Interviewer: We start with a 67-residue minibinder against outer membrane protein X from Vibrio.

Target: MKSKVLTAAVLFALSASSFADEKEAPRKPVVSIGIVQSSIEVGDYDFPDDAYGFNSKYRTEVNNSYGIISSVSYSGLSKTYFGQRINLSQFLITVGPTFRASDRISFYGLIGLGMGYIDTGRGDDNENSLALGAGAQFDITDEVVFDISYEKASYSGGIDVGTWSLGLGYRF

Starting design: DEDYSEDEREIARLIARLFRAIRDDGGPNEEFLELLAELIEALAAFSKRKSSKNFRDLMLEVVKLVQ

Predicted structure:
């Protein structure tokens, strides 16, 4: 159910932001938007085409060392082969801790769910998977942040989708 | 499914406990690692509830078409 998933993502982000009311004044949160590229492996076979899409992340810092980040990504691939249109897509929802290594560099881990979708024109289906990832943010200025991450979703039957994300964020 | 909603609430509670552990202790510690392990298990169980032979079979058909 799309609305329930979106609601859960919003609640996770709001829950993370509520931790920012401690007396110490940590850095303000970051919102980022990015592009993604997903590569699909089925067993030993690498799909020749990649899926593309968008990502958004929301980060709050609870002190000078640690924080929380939430991530939502969508990627899709549409291709016609022998007259048959194939649609593959994935939605990723992940959250995790962030660790600030310096004034400019932070790392984070991500865990959550991948939701894969396939439509061959003759049939469709979807499946959820465990998703794991990691990434880094680099504070270019006090407000501008570069974001990069990799997430892997593993579906049943040896189906693995790896997703790179590159983004720009703003600290407000 | 009603079980689906209950699993979502359990995952949310684990995430909330995980984040509170970071806030209260100022960073990851033994409790954080225990909660992380519980969250991983809950997410893995949640993902297995929606596992479909039809999804795999459709994907294998696509592999044959793309090859």
């Amino acid at each position: 159910m799309k609305s329930k998933v979106l609601t859960a993502a919003v609640l996770f982000a709001l829950s993370a932001s509520s931790f920012a009311d401690e007396k110490e004044a940590p850095r303000k949160p970051v919102v980022s938007i990015g592009i993604v590229q997903s590569s699909i492996e089925v067993g030993d076979y690498d799909f020749p085409d990649d899926a593309y899409g968008f990502n958004s992340k929301y980060r709050t810092e609870v002190n000078n060392s640690y924080g929380i980040i939430s991530s939502v990504s969508y990627s899709g691939l549409s291709k016609t082969y022998f007259g048959q249109r194939i649609n593959l897509s994935q939605f990723l929802i992940t959250v995790g801790p962030t660790f600030r290594a310096s004034d400019r560099i932070s790392f984070y881990g991500l865990i959550g769910l991948g939701m894969g979708y396939i439509d061959t024109g003759r049939g469709d289906d979807n499946e959820n998977s465990l998703a794991l990832g990691a990434g880094a943010q680099f504070d270019i200025t006090d407000e501008v942040v570069f974001d990069i991450s990799y997430e892997k979703a593993s579906y049943s039957g040896g189906i693995d989708v790896g997703t790179w994300s590159l983004g720009l964020g703003y600290r407000f | 499914d009603e079980d689906y909603s209950e699993d979502e609430r359990e995952i949310a509670r684990l995430i909330a406990r995980l984040f509170r552990a970071i806030r209260d202790d100022g960073g990851p510690n033994e409790e954080f690692l225990e909660l992380l392990a519980e969250l991983i298990e809950a997410l893995a169980a949640f993902s297995k509830r929606k596992s479909s032979k039809n999804f795999r079979d459709l994907m294998l058909e696509v592999v044959k078409l793309v090859q």

How does it sit?

Designer: It has no reliably placed pose. Structures and binding outcomes here are all computed, not measured. Each round builds on the best design so far and is compared with it.

Interviewer: Were the binder to carry V63->L, how would it fare?

Designer: Likely worse, so valine stays. The change enlarges a greasy side chain in helix 3, but neither version settles on the target, leaving no contacts to explain it.

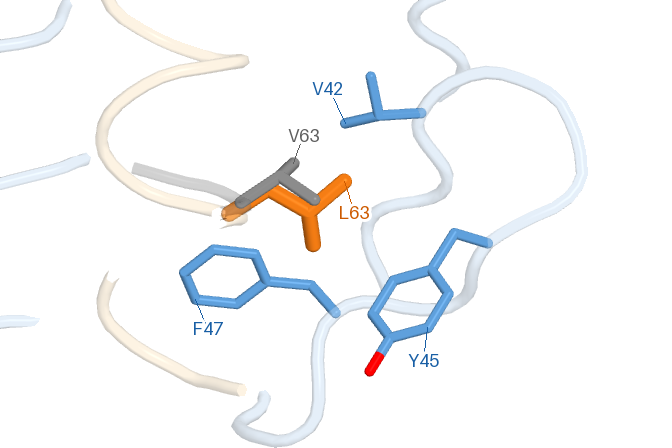
V63->L near target V42, Y45 and F47, with old side chains gray, new ones orange and target residues blue. The close-ups each come from a single predicted structure, whose polar contacts are dashed; some don't hold up in repeat predictions, and the text doesn't count them.

Interviewer: Is binding lost with V63->A + V66->A?

Designer: No, a gain is predicted, and both are kept. A pose emerges, with A63 against target V42, Y45 and F47, and A66 against target P48 and Y81. Smaller side chains may let helix 3 approach these rings.

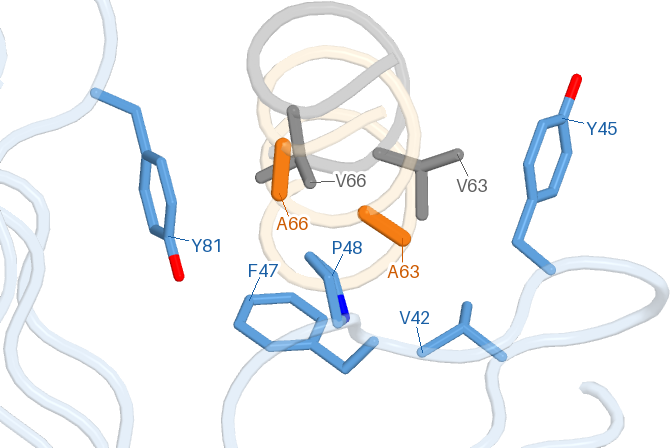
V63->A + V66->A with target V42, Y45, F47, P48 and Y81.

Interviewer: What would you expect from F19->M + F32->N + L43->S?

Designer: Expect much weaker binding. Binder F19 in helix 1 touches target F19 and I68. In helix 2, F32 meets target P97, and L43 covers target I111, G112, L113 and L130. The pose dissolves, plausibly because polar replacements suit greasy surfaces poorly.

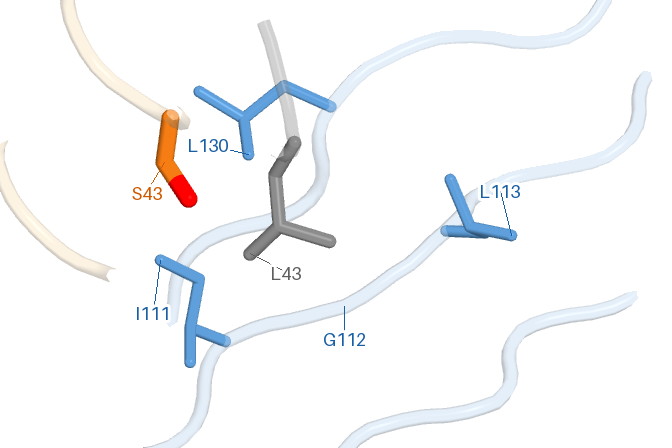
L43->S with target I111, G112, L113 and L130.

Interviewer: Should A63->R + L65->V go forward?

Designer: No, predicted binding drops sharply, with no dependable pose. Arginine may crowd alanine's spot against target V42, Y45 and F47. However, helix 3 also shortens L65, which lay against target Y81, F82 and Q84.

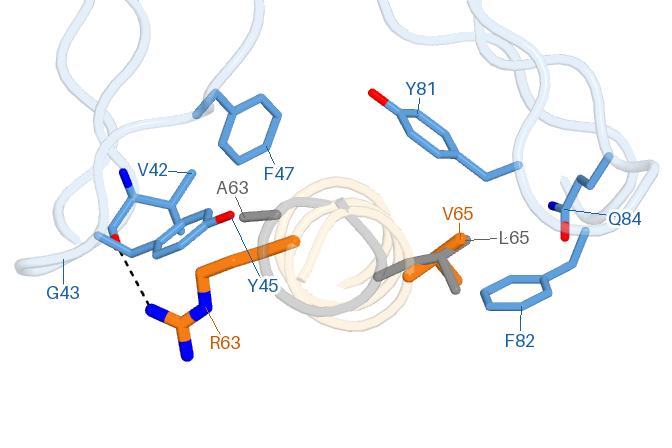
A63->R + L65->V with target V42, Y45, F47, Y81, F82 and Q84.

Interviewer: Does E8->D + R20->E + G26->D count as a gain?

Designer: No, it is a large predicted loss, and the binder no longer settles. E8 and R20 in helix 1 had no lasting target contacts. Loop residue G26 hydrogen-bonded through its backbone to target N63, which might require glycine's flexibility.

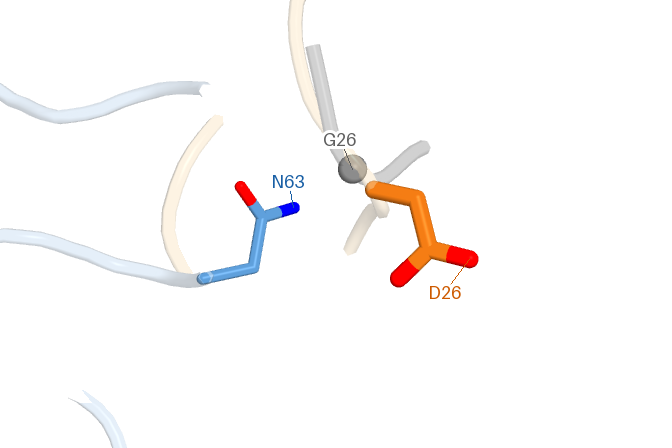
G26->D with target N63.

Interviewer: How would S47->H + K50->N + M59->W fare?

Designer: Likely far worse, with no clear pose. In helix 2, S47 touched target N128 and S129, and K50 formed a salt bridge with target D125. M59 in helix 3 nestled among target V42, L88, I118 and I159, where rigid tryptophan may not fit.

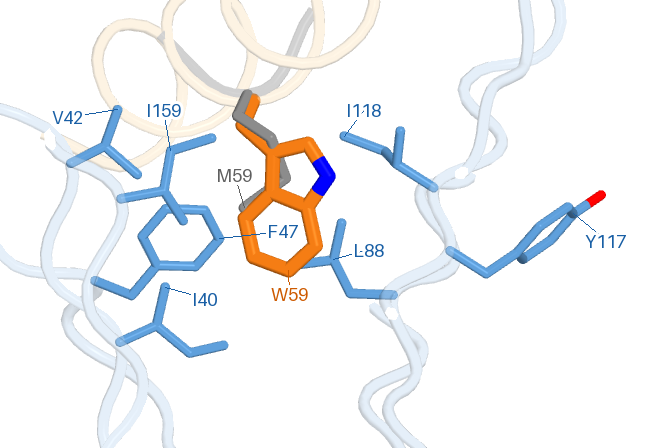
M59->W with target V42, L88, I118 and I159.

Interviewer: Is binding lost with K50->N + L58->K + V62->A?

Designer: No, predicted binding improves, and all are kept. N50 trades the salt bridge for contact with target N128, so that bridge seems dispensable. In helix 3, K58 retains target I118 and D124 and adds T120 and G123, perhaps suiting this partly acidic edge. A62 keeps target F47 and I86 but leaves I118. Binder S47 gains a hydrogen bond to target N128's backbone.

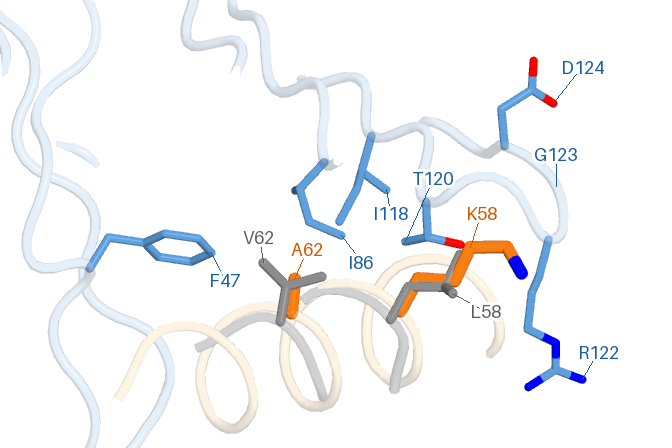
L58->K + V62->A with target F47, I86, I118, T120, G123 and D124.

Interviewer: What would you expect from G26->I + N50->Y + K58->S?

Designer: Much weaker binding, probably, and the pose is gone. The glycine that bonded to target N63 is replaced, a bulky ring arrives beside target N128, and serine lacks lysine's reach along target I118 and D124. Any could be responsible.

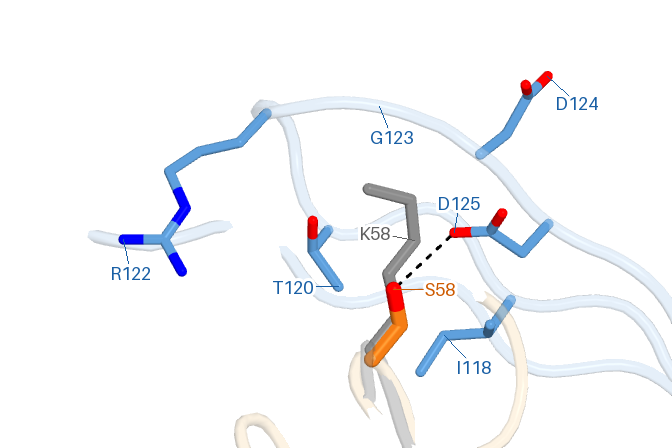
K58->S with target I118, T120, G123 and D124.

Interviewer: Should L18->W go forward?

Designer: No, it seems to undermine binding badly in the prediction. This helix 1 leucine had no lasting target contact. Tryptophan reaches target V95, G96 and P97, but binder I22 loses target P97 and binder Y4 loses target K4. The ring may displace its own helix.

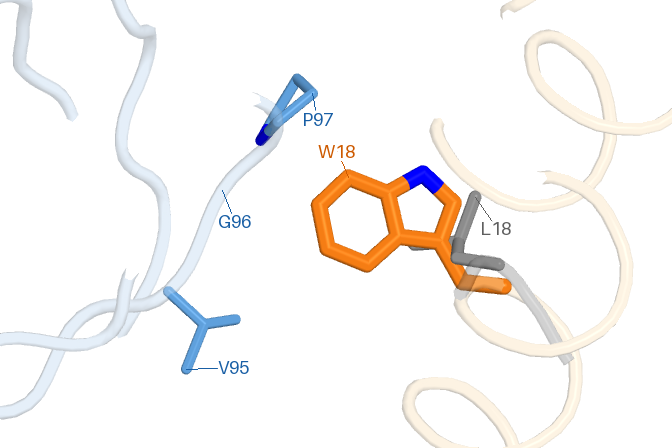
L18->W with target V95, G96 and P97.

Interviewer: Is R20->D + K58->Y a gain?

Designer: No, predicted binding is about level, so neither is kept. Position 20 gives up a glancing contact with target F19. Tyrosine retains lysine's partners and adds target D125, suggesting that 58 needn't be charged. Binder E61 gains a hydrogen bond to target Q84, while binder N54 loses one to target D125.

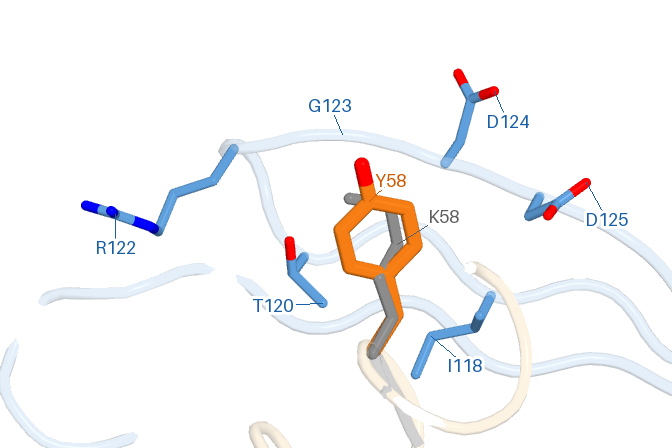
K58->Y with target I118, T120, G123, D124 and D125.

Interviewer: How would I22->E + L60->N + A62->E fare?

Designer: Likely far worse, without a settled pose. I22 in helix 1 lay on target P97, L60 in helix 3 on target V42 and Y45, and A62 on target F47 and I86. Burying polar groups against such nonpolar partners is probably costly.

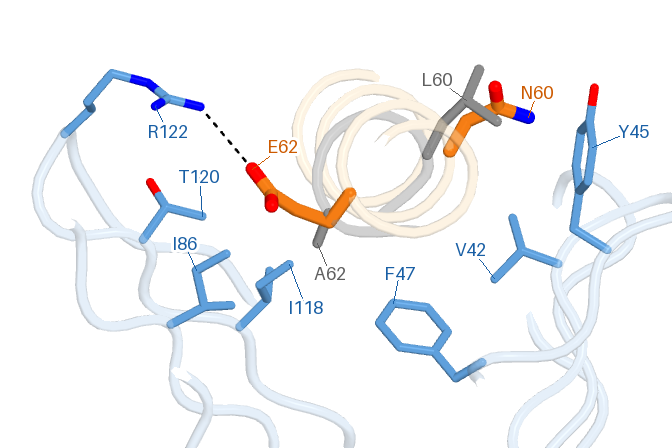
L60->N + A62->E with target V42, Y45, F47 and I86.

Interviewer: Is binding lost with E8->D + F19->R + F55->Y?

Designer: Yes, predicted binding declines steeply. Position 8 lets go of target A8, and arginine abandons phenylalanine's contacts with target A16, I68 and V95. In helix 3, Y55 keeps the same partners, including target Y117, I118 and Y155. That points toward helix 1, though the added hydroxyl isn't cleared.

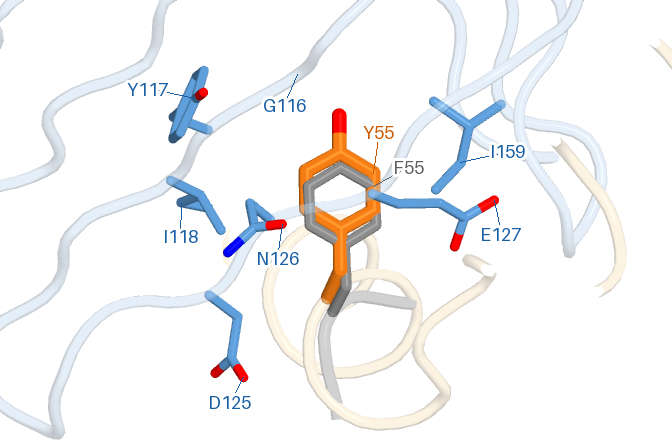
F55->Y with target Y117, I118, D125 and I159.

Interviewer: What would you expect from E2->K + Y4->W + L65->F?

Designer: Expect weaker binding. Position 2 stays clear of the target, and position 4 in helix 1 shifts from target K4 to T7, A8 and L11. F65 keeps target Q84 but loses Y81 and F82, perhaps fitting those rings less well than leucine.

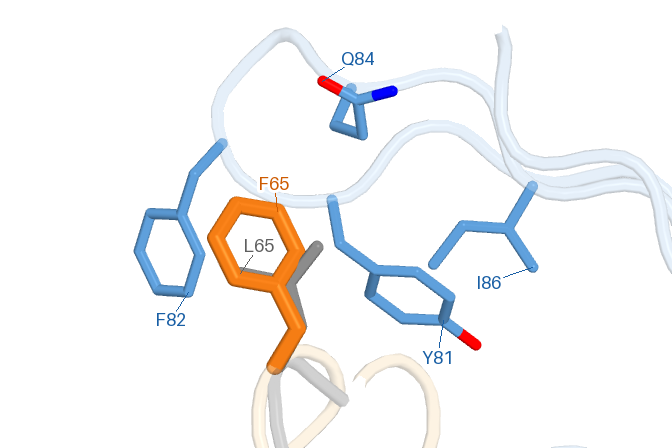
L65->F with target Y81, F82 and Q84.

Interviewer: Should E8->D + I11->V go forward?

Designer: No, the prediction is weaker. Shorter D8 loses target A8, while position 11 has no lasting target contact either way. Both replacements favor helices less, which might weaken helix 1.

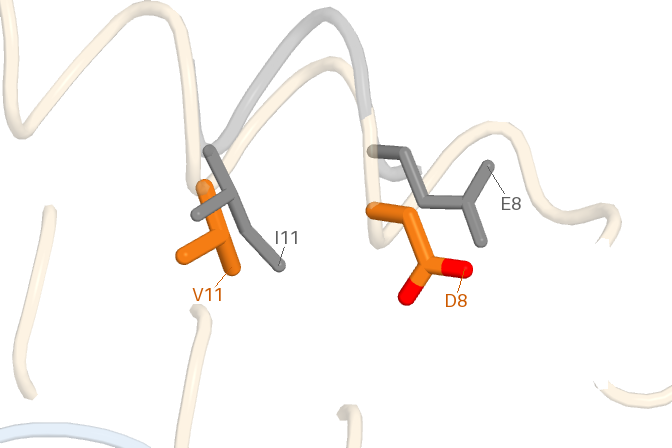
E8->D + I11->V, with the old binder laid onto the new pose and no target residue close enough to draw.

Interviewer: Is E8->I a gain?

Designer: Yes, a predicted gain, and it stays. Glutamate touched target A8, whereas isoleucine only grazes target L113. The contacts explain little, though removing a charge beside greasy residues could help.

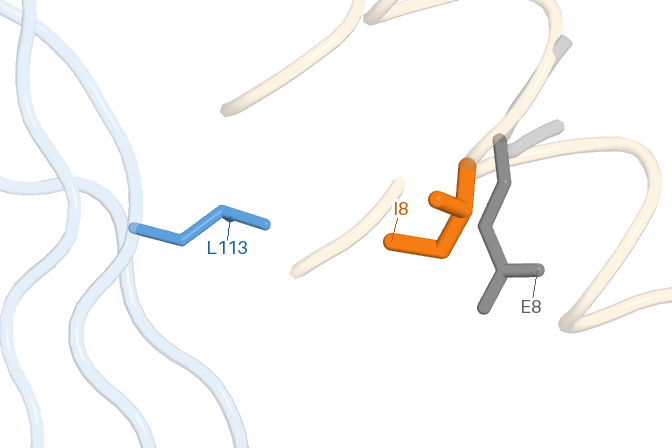
E8->I near target L113, with the old binder laid onto the new pose.

Interviewer: How would E31->P + E38->F + N54->S fare?

Designer: Likely far worse, with the pose lost. Neither helix 2 glutamate held the target, but proline may distort that helix. In helix 3, serine may be too short for asparagine's hydrogen bond to target D125.

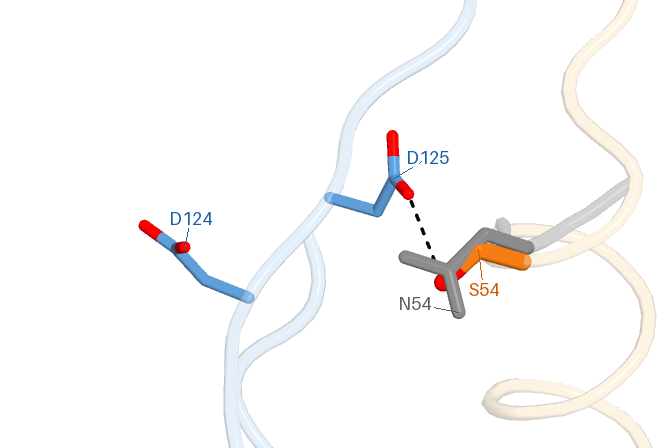
N54->S with target D124 and D125.

Interviewer: Is binding lost with N29->S + F46->T + L65->I?

Designer: No, it is predicted to rise, and all are kept. Loop position 29 stays off the target. T46 in helix 2 only brushes target L113 and N128, where phenylalanine packed, and I65 retains just target Y81. Binder I8 gains target F12, so trimming may let the binder reseat, but no single change can take credit.

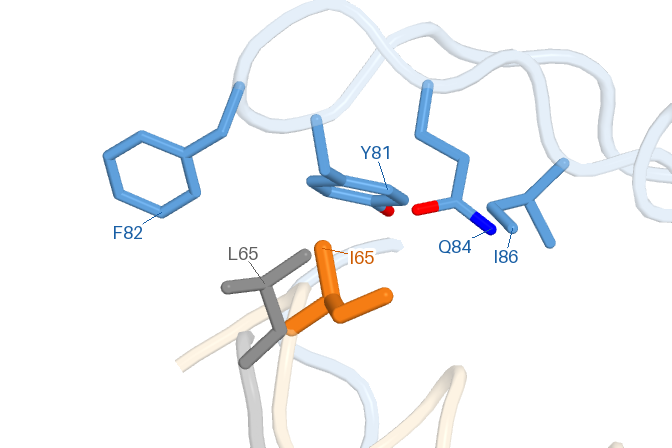
L65->I with target Y81, F82 and Q84.

Interviewer: Which design is best overall?

Designer: This one, with a confidently modelled interface and far better predicted binding than the start: DEDYSEDIREIARLIARLFRAIRDDGGPSEEFLELLAELIEALAATSKRNSSKNFRDKMLEAAKIAQ

It carries E8->I + N29->S + F46->T + K50->N + L58->K + V62->A + V63->A + L65->I + V66->A.

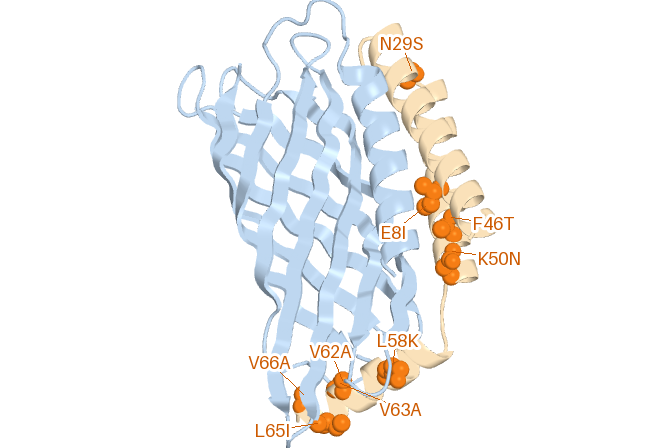
The final complex, with the target pale blue, the binder pale orange and side chains differing from the start as orange spheres.

Interviewer: What does this target want from a binder?

Designer: The predictions favor a broad nonpolar face with polar edges. In helix 3, that means alanines at 62, 63 and 66 against target F47 and its neighbors, aromatic F55 by target Y117 and Y155, and greasy M59 and L60 around target V42. Position 58 seems to need a long side chain, with lysine or tyrosine serving.

Elsewhere, they favor hydrophobic I8 against the target's helix, F19, I22 and F32 around target V95 and P97, and L43 on target I111 and L113. Small polar S47, S52 and N54 supply hydrogen bonds along target D125 to N128, and G26 bonds to target N63.

They disfavor larger residues at 63, tryptophan at 18, and charged or polar groups on the greasy contacts. Most changes came in groups, so many of these preferences remain inferences.